# A nanobody against a polar site on a CBS domain protein

A polar protein surface poses a problem of exchange. Its charges and backbone groups already have partners in water, and a binder must compensate for each one it displaces. The site studied here, on a CBS domain containing protein from Aeromonas, combines acidic side chains, exposed loop backbone and a few nonpolar residues.

Target sequence: MLTVRHHMLHQFPLLEVDTPLSLALDALRQSGLGGLPVVNGGRQLIGFLSERDCLPTLLSASYHRDVRTRVGDLMSQEPLAVEGKESLLALAERMTASAPRLYPVVEGGIVIGVIGRRQVMDALHHLLKACQPTRD

Starting nanobody: EVQLVESGGGLVKPGGSLRLSCAASGFTLSNRYMAWFRQAPGKEREFVSKIIGSGSIKYADSVKGRFTISRDNAKNSLYLQMNSLRAEDTAVYYCARLRTPNSPEGSIWGQGTLVTVSS

Here is the predicted structure of the unmutated complex.
């Protein structure tokens, strides 16, 4: 079972375009995830908000005292999603130093999970152990 | 295919005006992060103006009060009205669809339209 679906996280908060930035940051902190999917009312993936993408705006807001910033003002509008049926090995090959550390997982555009480097590494580690030769 | 095609550039005297257009195809530009950048000869591409998620509009300090960004969703087009043009506005102007509002990485770019401000 080396598919994304079988190794993804199932519990995570979802954001909407109108979510205030302060609440989105609370959700990021409480989830422990480096980013969260942004969805519409049908749970369809429409964006992704990462901590990395928020940092410049937070710094600017600190200097200028205020922004009425919403998730839709900062989110990536081209989220790099993966399909649940996609090979975990194929995903691992794409995880370069510049690649996202966390991906929304979709099925027909609907968010069903998230998967990050930790989940991929854990799965590959188990595979490596299972492939150790026997001496019979 | 996603495409952005700029037009409306040309030669204009200082103090003059031009209106740039950017026709989008392969996607609907409403609700997208859209921007104008420019690149003068021998210089790095620089930010000019953008429209982001909430409809918020931003301008580079060098063009505030002189340039106006707008879009027409029915024509799927982005515009830049440039007034009180100066020699330092001479550049190739690029239309862009930004992936995120704070970085040009992952953006889709047009081929550019040349604006020359010269007497």
């Amino acid at each position: 079972m080396l598919t994304v679906r079988h190794h993804m996280l199932h519990q995570f908060p979802l954001l909407e375009v109108d979510t205030p930035l302060s609440l989105a940051l609370d959700a990021l902190r409480q989830s422990g995830l480096g980013g969260l999917p942004v969805v519409n009312g049908g749970r369809q993936l429409i964006g992704f908000l990462s901590e990395r993408d928020c940092l410049p705006t937070l710094l600017s807001a600190s200097y200028h005292r205020d922004v009425r910033t919403r998730v839709g003002d900062l989110m990536s509008q081209e989220p790099l999603a993966v399909e649940g049926k996609e090979s975990l090995l194929a995903l691992a090959e794409r995880m370069t130093a510049s690649a996202p550390r966390l991906y929304p997982v979709v099925e027909g555009g609907i968010v069903i999970g998230v998967i990050g480097r930790r989940q991929v590494m854990d799965a590959l580690h188990h595979l490596l152990k299972a492939c150790q030769p026997t001496r019979d | 295919e996603v495409q952005l095609v700029e037009s409306g550039g040309g030669l204009v005297k200082p103090g003059g005006s031009l209106r740039l257009s950017c026709a989008a195809s392969g996607f609907t530009l409403s609700n997208r992060y859209m921007a104008w950048f420019r690149q003068a000869p021998g210089k790095e591409r620089e930010f000019v103006s953008k429209i982001i998620g909430s409809g918020s509009i931003k301008y580079a300090d060098s063009v505030k009060g002189r340039f106006t960004i707008s879009r027409d969703n029915a024509k799927n087009s982005l515009y830049l009205q440039m007034n009180s043009l100066r020699a330092e506005d001479t550049a190739v102007y690029y239309c862009a669809r930004l992936r995120t509002p704070n970085s040009p990485e992952g953006s889709i770019w047009g081929q550019g339209t040349l604006v020359t401000v010269s007497s």

Nothing here has been measured: the structures and all effects on binding are computed predictions. Residues are numbered sequentially along each chain, without an antibody numbering scheme. Each design is made from, and compared with, the best design so far.

## 1. G53L, R97S and P101L

In the starting binder, Gly53 in CDR2 grazes target Gly72 and Asp73. In CDR3, Arg97 forms a salt bridge with target Glu78, and Pro101 rests on target Leu74. With these changes in place, the binder is predicted to bind far worse, and the starting design stays. No reliable bound arrangement emerges, so the effects of added bulk, lost charge and a looser loop cannot be separated.

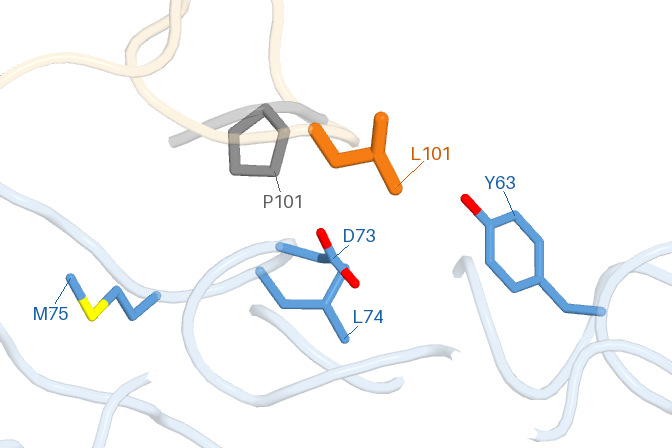
P101L near target Tyr63, Asp73, Leu74 and Met75, with the old side chain gray, the new one orange and target residues blue. These views use one predicted model apiece and draw its polar contacts as dashes; the description keeps to bonds found in a majority of the models.

## 2. R99N

Binder Arg99 in CDR3 hydrogen-bonds to target Ser76, pairs backbone to backbone with Gln77 and lies against Glu78. Per the model, R99N probably boosts affinity, and it is carried forward. Asn99 preserves these contacts, packs against Ser76 and adds hydrogen bonds to the backbone of Gln77 and Glu78. Its short amide seems well placed to satisfy the target loop's exposed peptide groups.

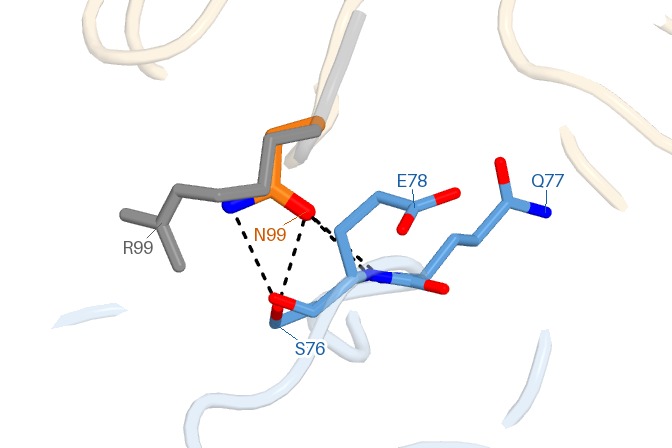
R99N beside target Ser76, Gln77 and Glu78.

## 3. S103R

Binder Ser103 in CDR3 has no lasting contact with the target. Following S103R, the complex is predicted to be about equally stable, and the change is set aside. The arginine forms a salt bridge with target Asp53 but also lies against positively charged target Arg52, so attraction and repulsion may cancel.

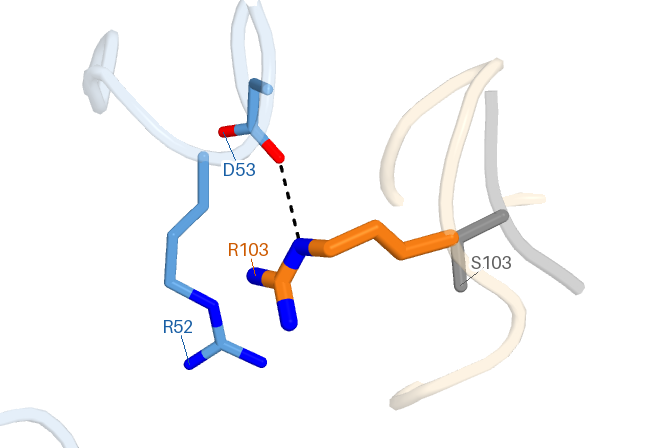
S103R beside target Arg52 and Asp53.

## 4. Y33R

Binder Tyr33 in CDR1 hydrogen-bonds to the backbone of target Gly72 and Met75, rests on Asp73 and Gln77, and bonds to Gln77 through its own backbone. When introduced, Y33R is expected to impair binding, so tyrosine stays. Arginine reaches the backbone of target Gly72, Asp73 and Met75, but the bond to Gln77 disappears, as do both bonds from binder Ser54 to Asp73. The long, flexible side chain may unsettle its neighbours.

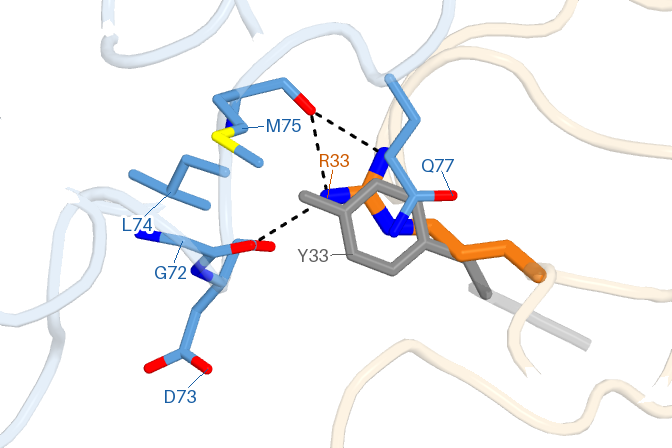
Y33R among target Gly72, Asp73, Met75 and Gln77.

## 5. S54H

Binder Ser54 in CDR2 hydrogen-bonds to target Asp73 through both backbone and side chain. With S54H in place, predicted binding is about the same, and serine stays. Histidine keeps a side-chain bond to Asp73 and leans on target Arg70, perhaps offsetting the lost backbone bond.

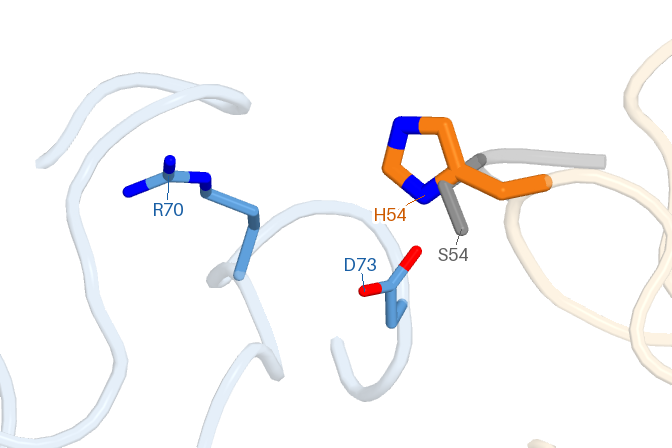
S54H beside target Arg70 and Asp73.

## 6. S54Y

The same serine, with its two bonds to target Asp73, now becomes tyrosine. Per the model, S54Y probably lowers affinity, and it is dropped. Tyrosine bonds to target Asp18 and the Val17 backbone and touches Arg70, but holds Asp73 only through its backbone. Since serine and histidine both offer Asp73 a side-chain bond, that interaction may matter more than extra reach.

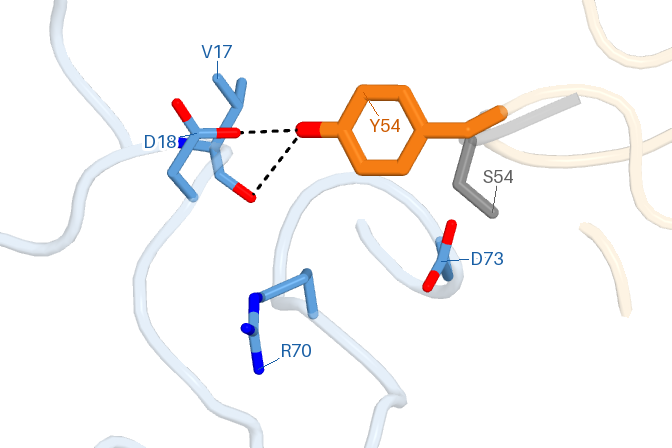
S54Y with target Val17, Asp18, Arg70 and Asp73.

## 7. Y33H, T100A and S103R

Binder Tyr33 contacts target Gly72, Asp73, Met75 and Gln77. In CDR3, Thr100 rests on target Asp53 and Ser76, while Ser103 lacks a steady partner. Following these changes, the modelled complex is more stable, and all three are carried forward.

His33 keeps the bonds to target Met75 and Gln77, and Ala100 touches only Ser76. Arg103 again meets target Arg52 and Asp53, but now also packs against Asp53 and bonds to Ser76. Binder Arg97 loses its salt bridge. S103R alone was neutral, so the smaller alanine may give arginine room to settle, although no single change can be credited.

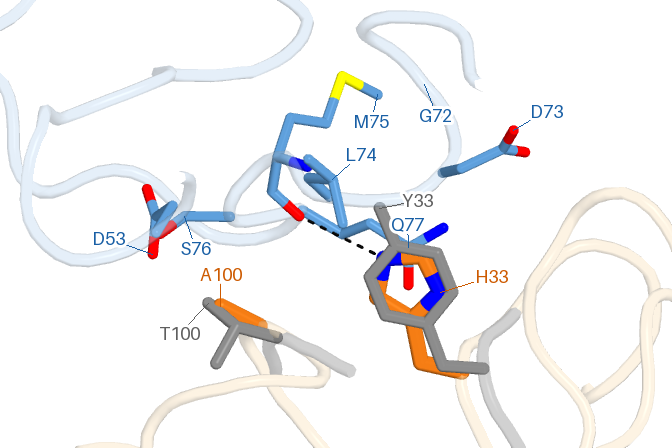
Y33H and T100A with target Asp53, Gly72, Asp73, Met75, Ser76 and Gln77.

## 8. N99S

Binder Asn99 lies against target Ser76 and Glu78 and bonds to the backbone of Gln77 and Glu78. In this binder, N99S is predicted to impair binding, and asparagine stays. Serine retains the backbone pairing and bonds to Ser76, which binder Arg103 releases. The side-chain bonds to the target backbone vanish, again suggesting that they are the amide's advantage.

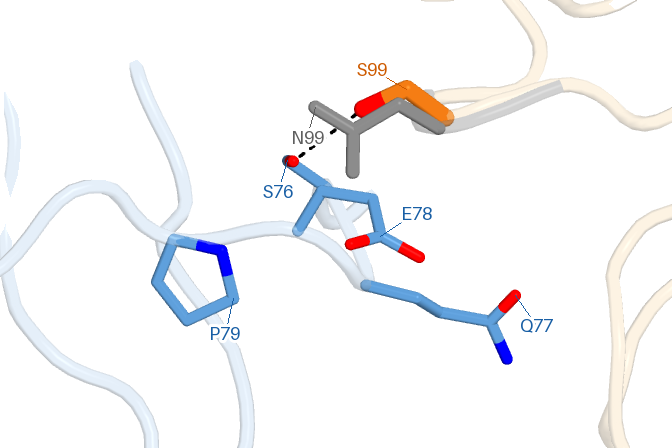
N99S beside target Ser76, Gln77, Glu78 and Pro79.

## 9. H33L, K58Q and N99L

Binder His33 bonds to target Met75 and Gln77, and binder Asn99 grips the same loop. Lys58 in CDR2 makes no steady contact. With these changes in place, the binder is expected to bind far worse, and none is kept. The model cannot place it reliably. Leucine side chains cannot hydrogen-bond, a plausible cause, though the individual effects are unresolved.

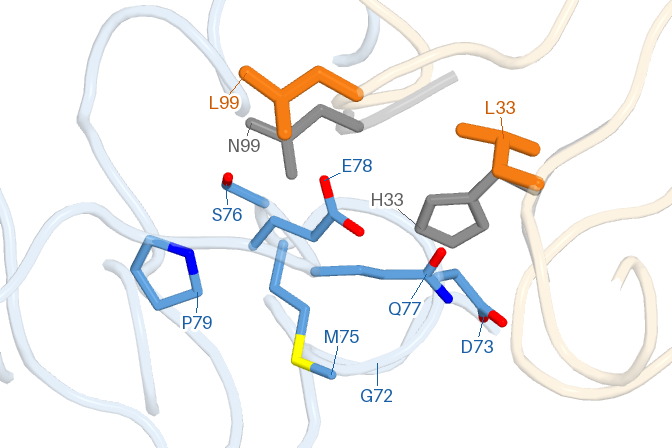
N99L and H33L with target Met75, Ser76, Gln77 and Glu78.

## 10. S54G, L98F and N99S

Binder Ser54 bonds to target Asp73, Leu98 in CDR3 brushes target Gln77, and binder Asn99 holds the target loop's backbone. Per the model, these changes probably lower affinity sharply, and they are dropped. Gly54 and Phe98 make only glancing contact, while Ser99 again lacks the amide's bonds. Weakening two polar anchors may explain why this fares worse than N99S alone, but the bulky phenylalanine could also contribute.

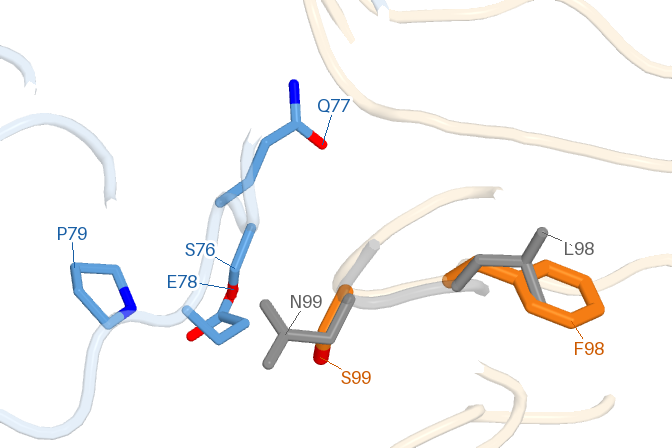
N99S and L98F near target Ser76, Gln77, Glu78 and Pro79.

## 11. R32S

Binder Arg32 in CDR1 lies against target Glu78 and forms a salt bridge with it. Following R32S, the complex is predicted to be far less stable, so arginine stays. Serine merely skims target Gln77. Binder Arg97 regains its own bridge to Glu78 without rescuing the design, suggesting that the position of the charge matters.

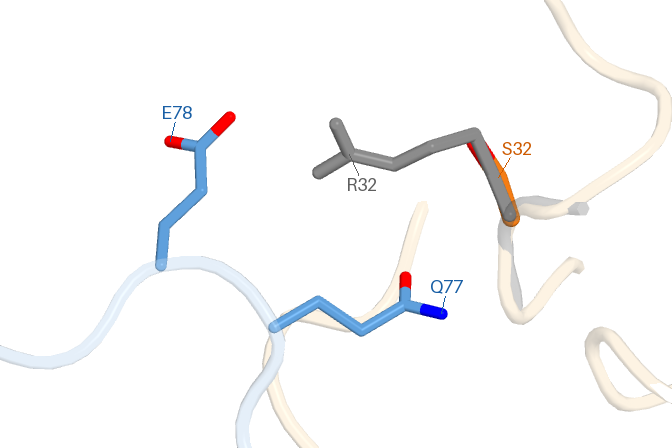
R32S beside target Gln77 and Glu78.

## 12. K58H

Binder Lys58 has no steady partner on the target. When introduced, K58H has essentially no effect on predicted binding, and lysine stays. Histidine finds no partner either, as expected for a position outside the interface.

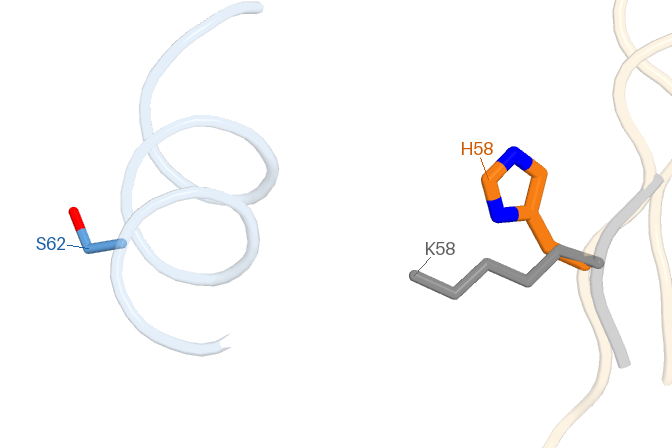
K58H with target Ser62.

## 13. R97Y

In the best design so far, binder Arg97 only grazes target Glu78. With R97Y in place, the binder is predicted to bind far worse, and arginine stays. Tyrosine rests against Glu78 and hydrogen-bonds to it, so the contacts do not explain the loss. Arginine may supply longer-range attraction or support the shape of CDR3.

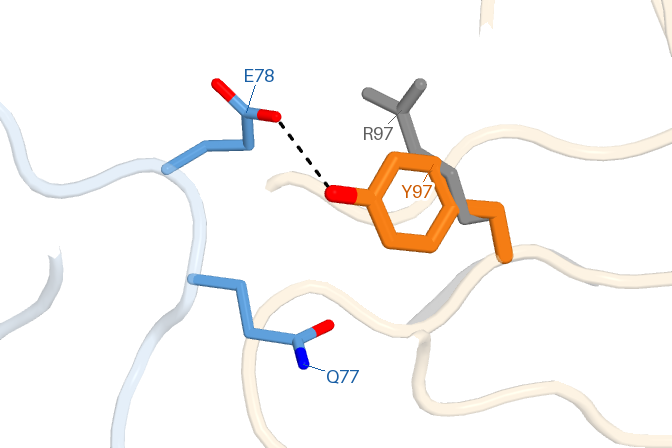
R97Y beside target Gln77 and Glu78.

## 14. G53F

Binder Gly53 makes only marginal contact with target Gln77. Per the model, G53F probably boosts affinity, and it is carried forward. The ring settles on target Val17 and Gly72, while binder Ser54 recovers its backbone bond to target Asp73 and binder Arg97 its salt bridge. Covering nonpolar surface likely helps, and may also steady the polar contacts.

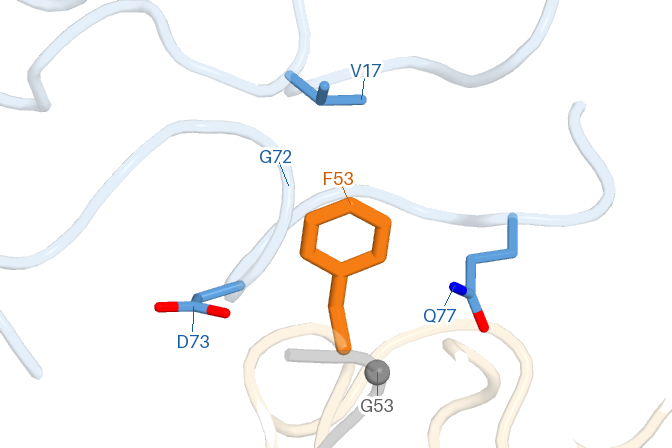
G53F with target Val17, Gly72, Asp73 and Gln77.

## 15. F53L, R97H and N102K

Binder Phe53 covers target Val17 and Gly72, and binder Arg97 pairs with target Glu78. Asn102 in CDR3 bonds to the backbone of target Asp53 and rests on Pro56. Following these changes, the complex is predicted to be far less stable, and none is kept. No dependable structure emerges. Losing Arg97 fits the earlier setbacks, but the other changes may share the blame.

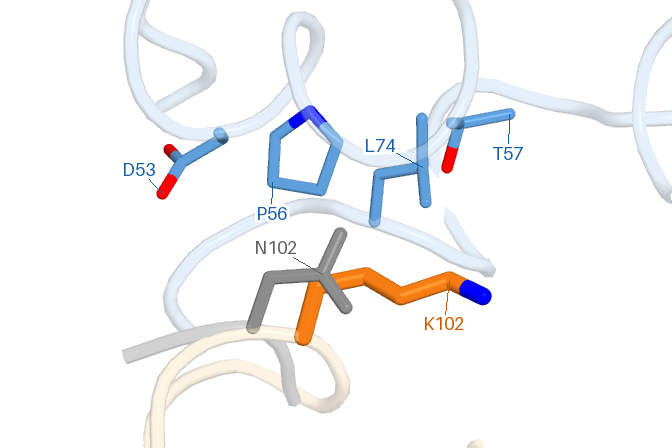
N102K near target Asp53, Pro56, Thr57 and Leu74.

## What this target wants from a binder

The best design overall carries Y33H, G53F, R99N, T100A and S103R. It is predicted to bind far better than the starting nanobody, with a confidently modelled interface.

Final sequence: EVQLVESGGGLVKPGGSLRLSCAASGFTLSNRHMAWFRQAPGKEREFVSKIIFSGSIKYADSVKGRFTISRDNAKNSLYLQMNSLRAEDTAVYYCARLNAPNRPEGSIWGQGTLVTVSS

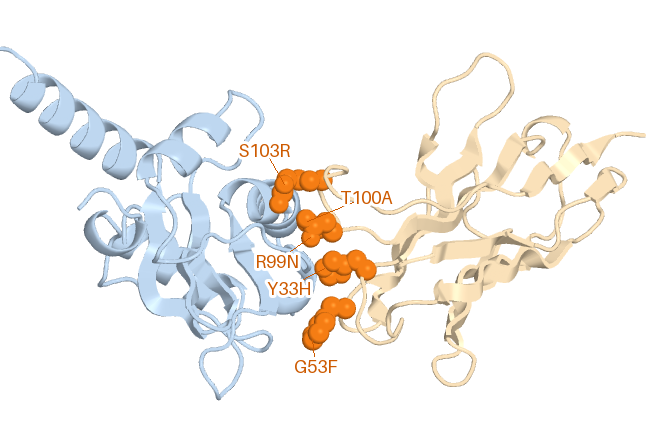
The final complex, with the target pale blue, the binder pale orange and side chains that differ from the start as orange spheres.

The predictions favor close polar matching along the target stretch from Gly72 to Glu78. On the binder, this means asparagine at 99 for the exposed backbone, a hydrogen-bonding ring at 33, a compact partner for target Asp73 at 54, and arginines at both 32 and 97 near target Glu78. Phenylalanine at 53 adds nonpolar packing against target Val17. Arginine at 103, facing target Asp53, appears in an improved design only alongside binder His33 and Ala100.

The predictions disfavor replacing binder Arg32 or Arg97, giving up the amide at 99, and placing arginine at 33 or tyrosine at 54, where new contacts come at the expense of existing hydrogen bonds.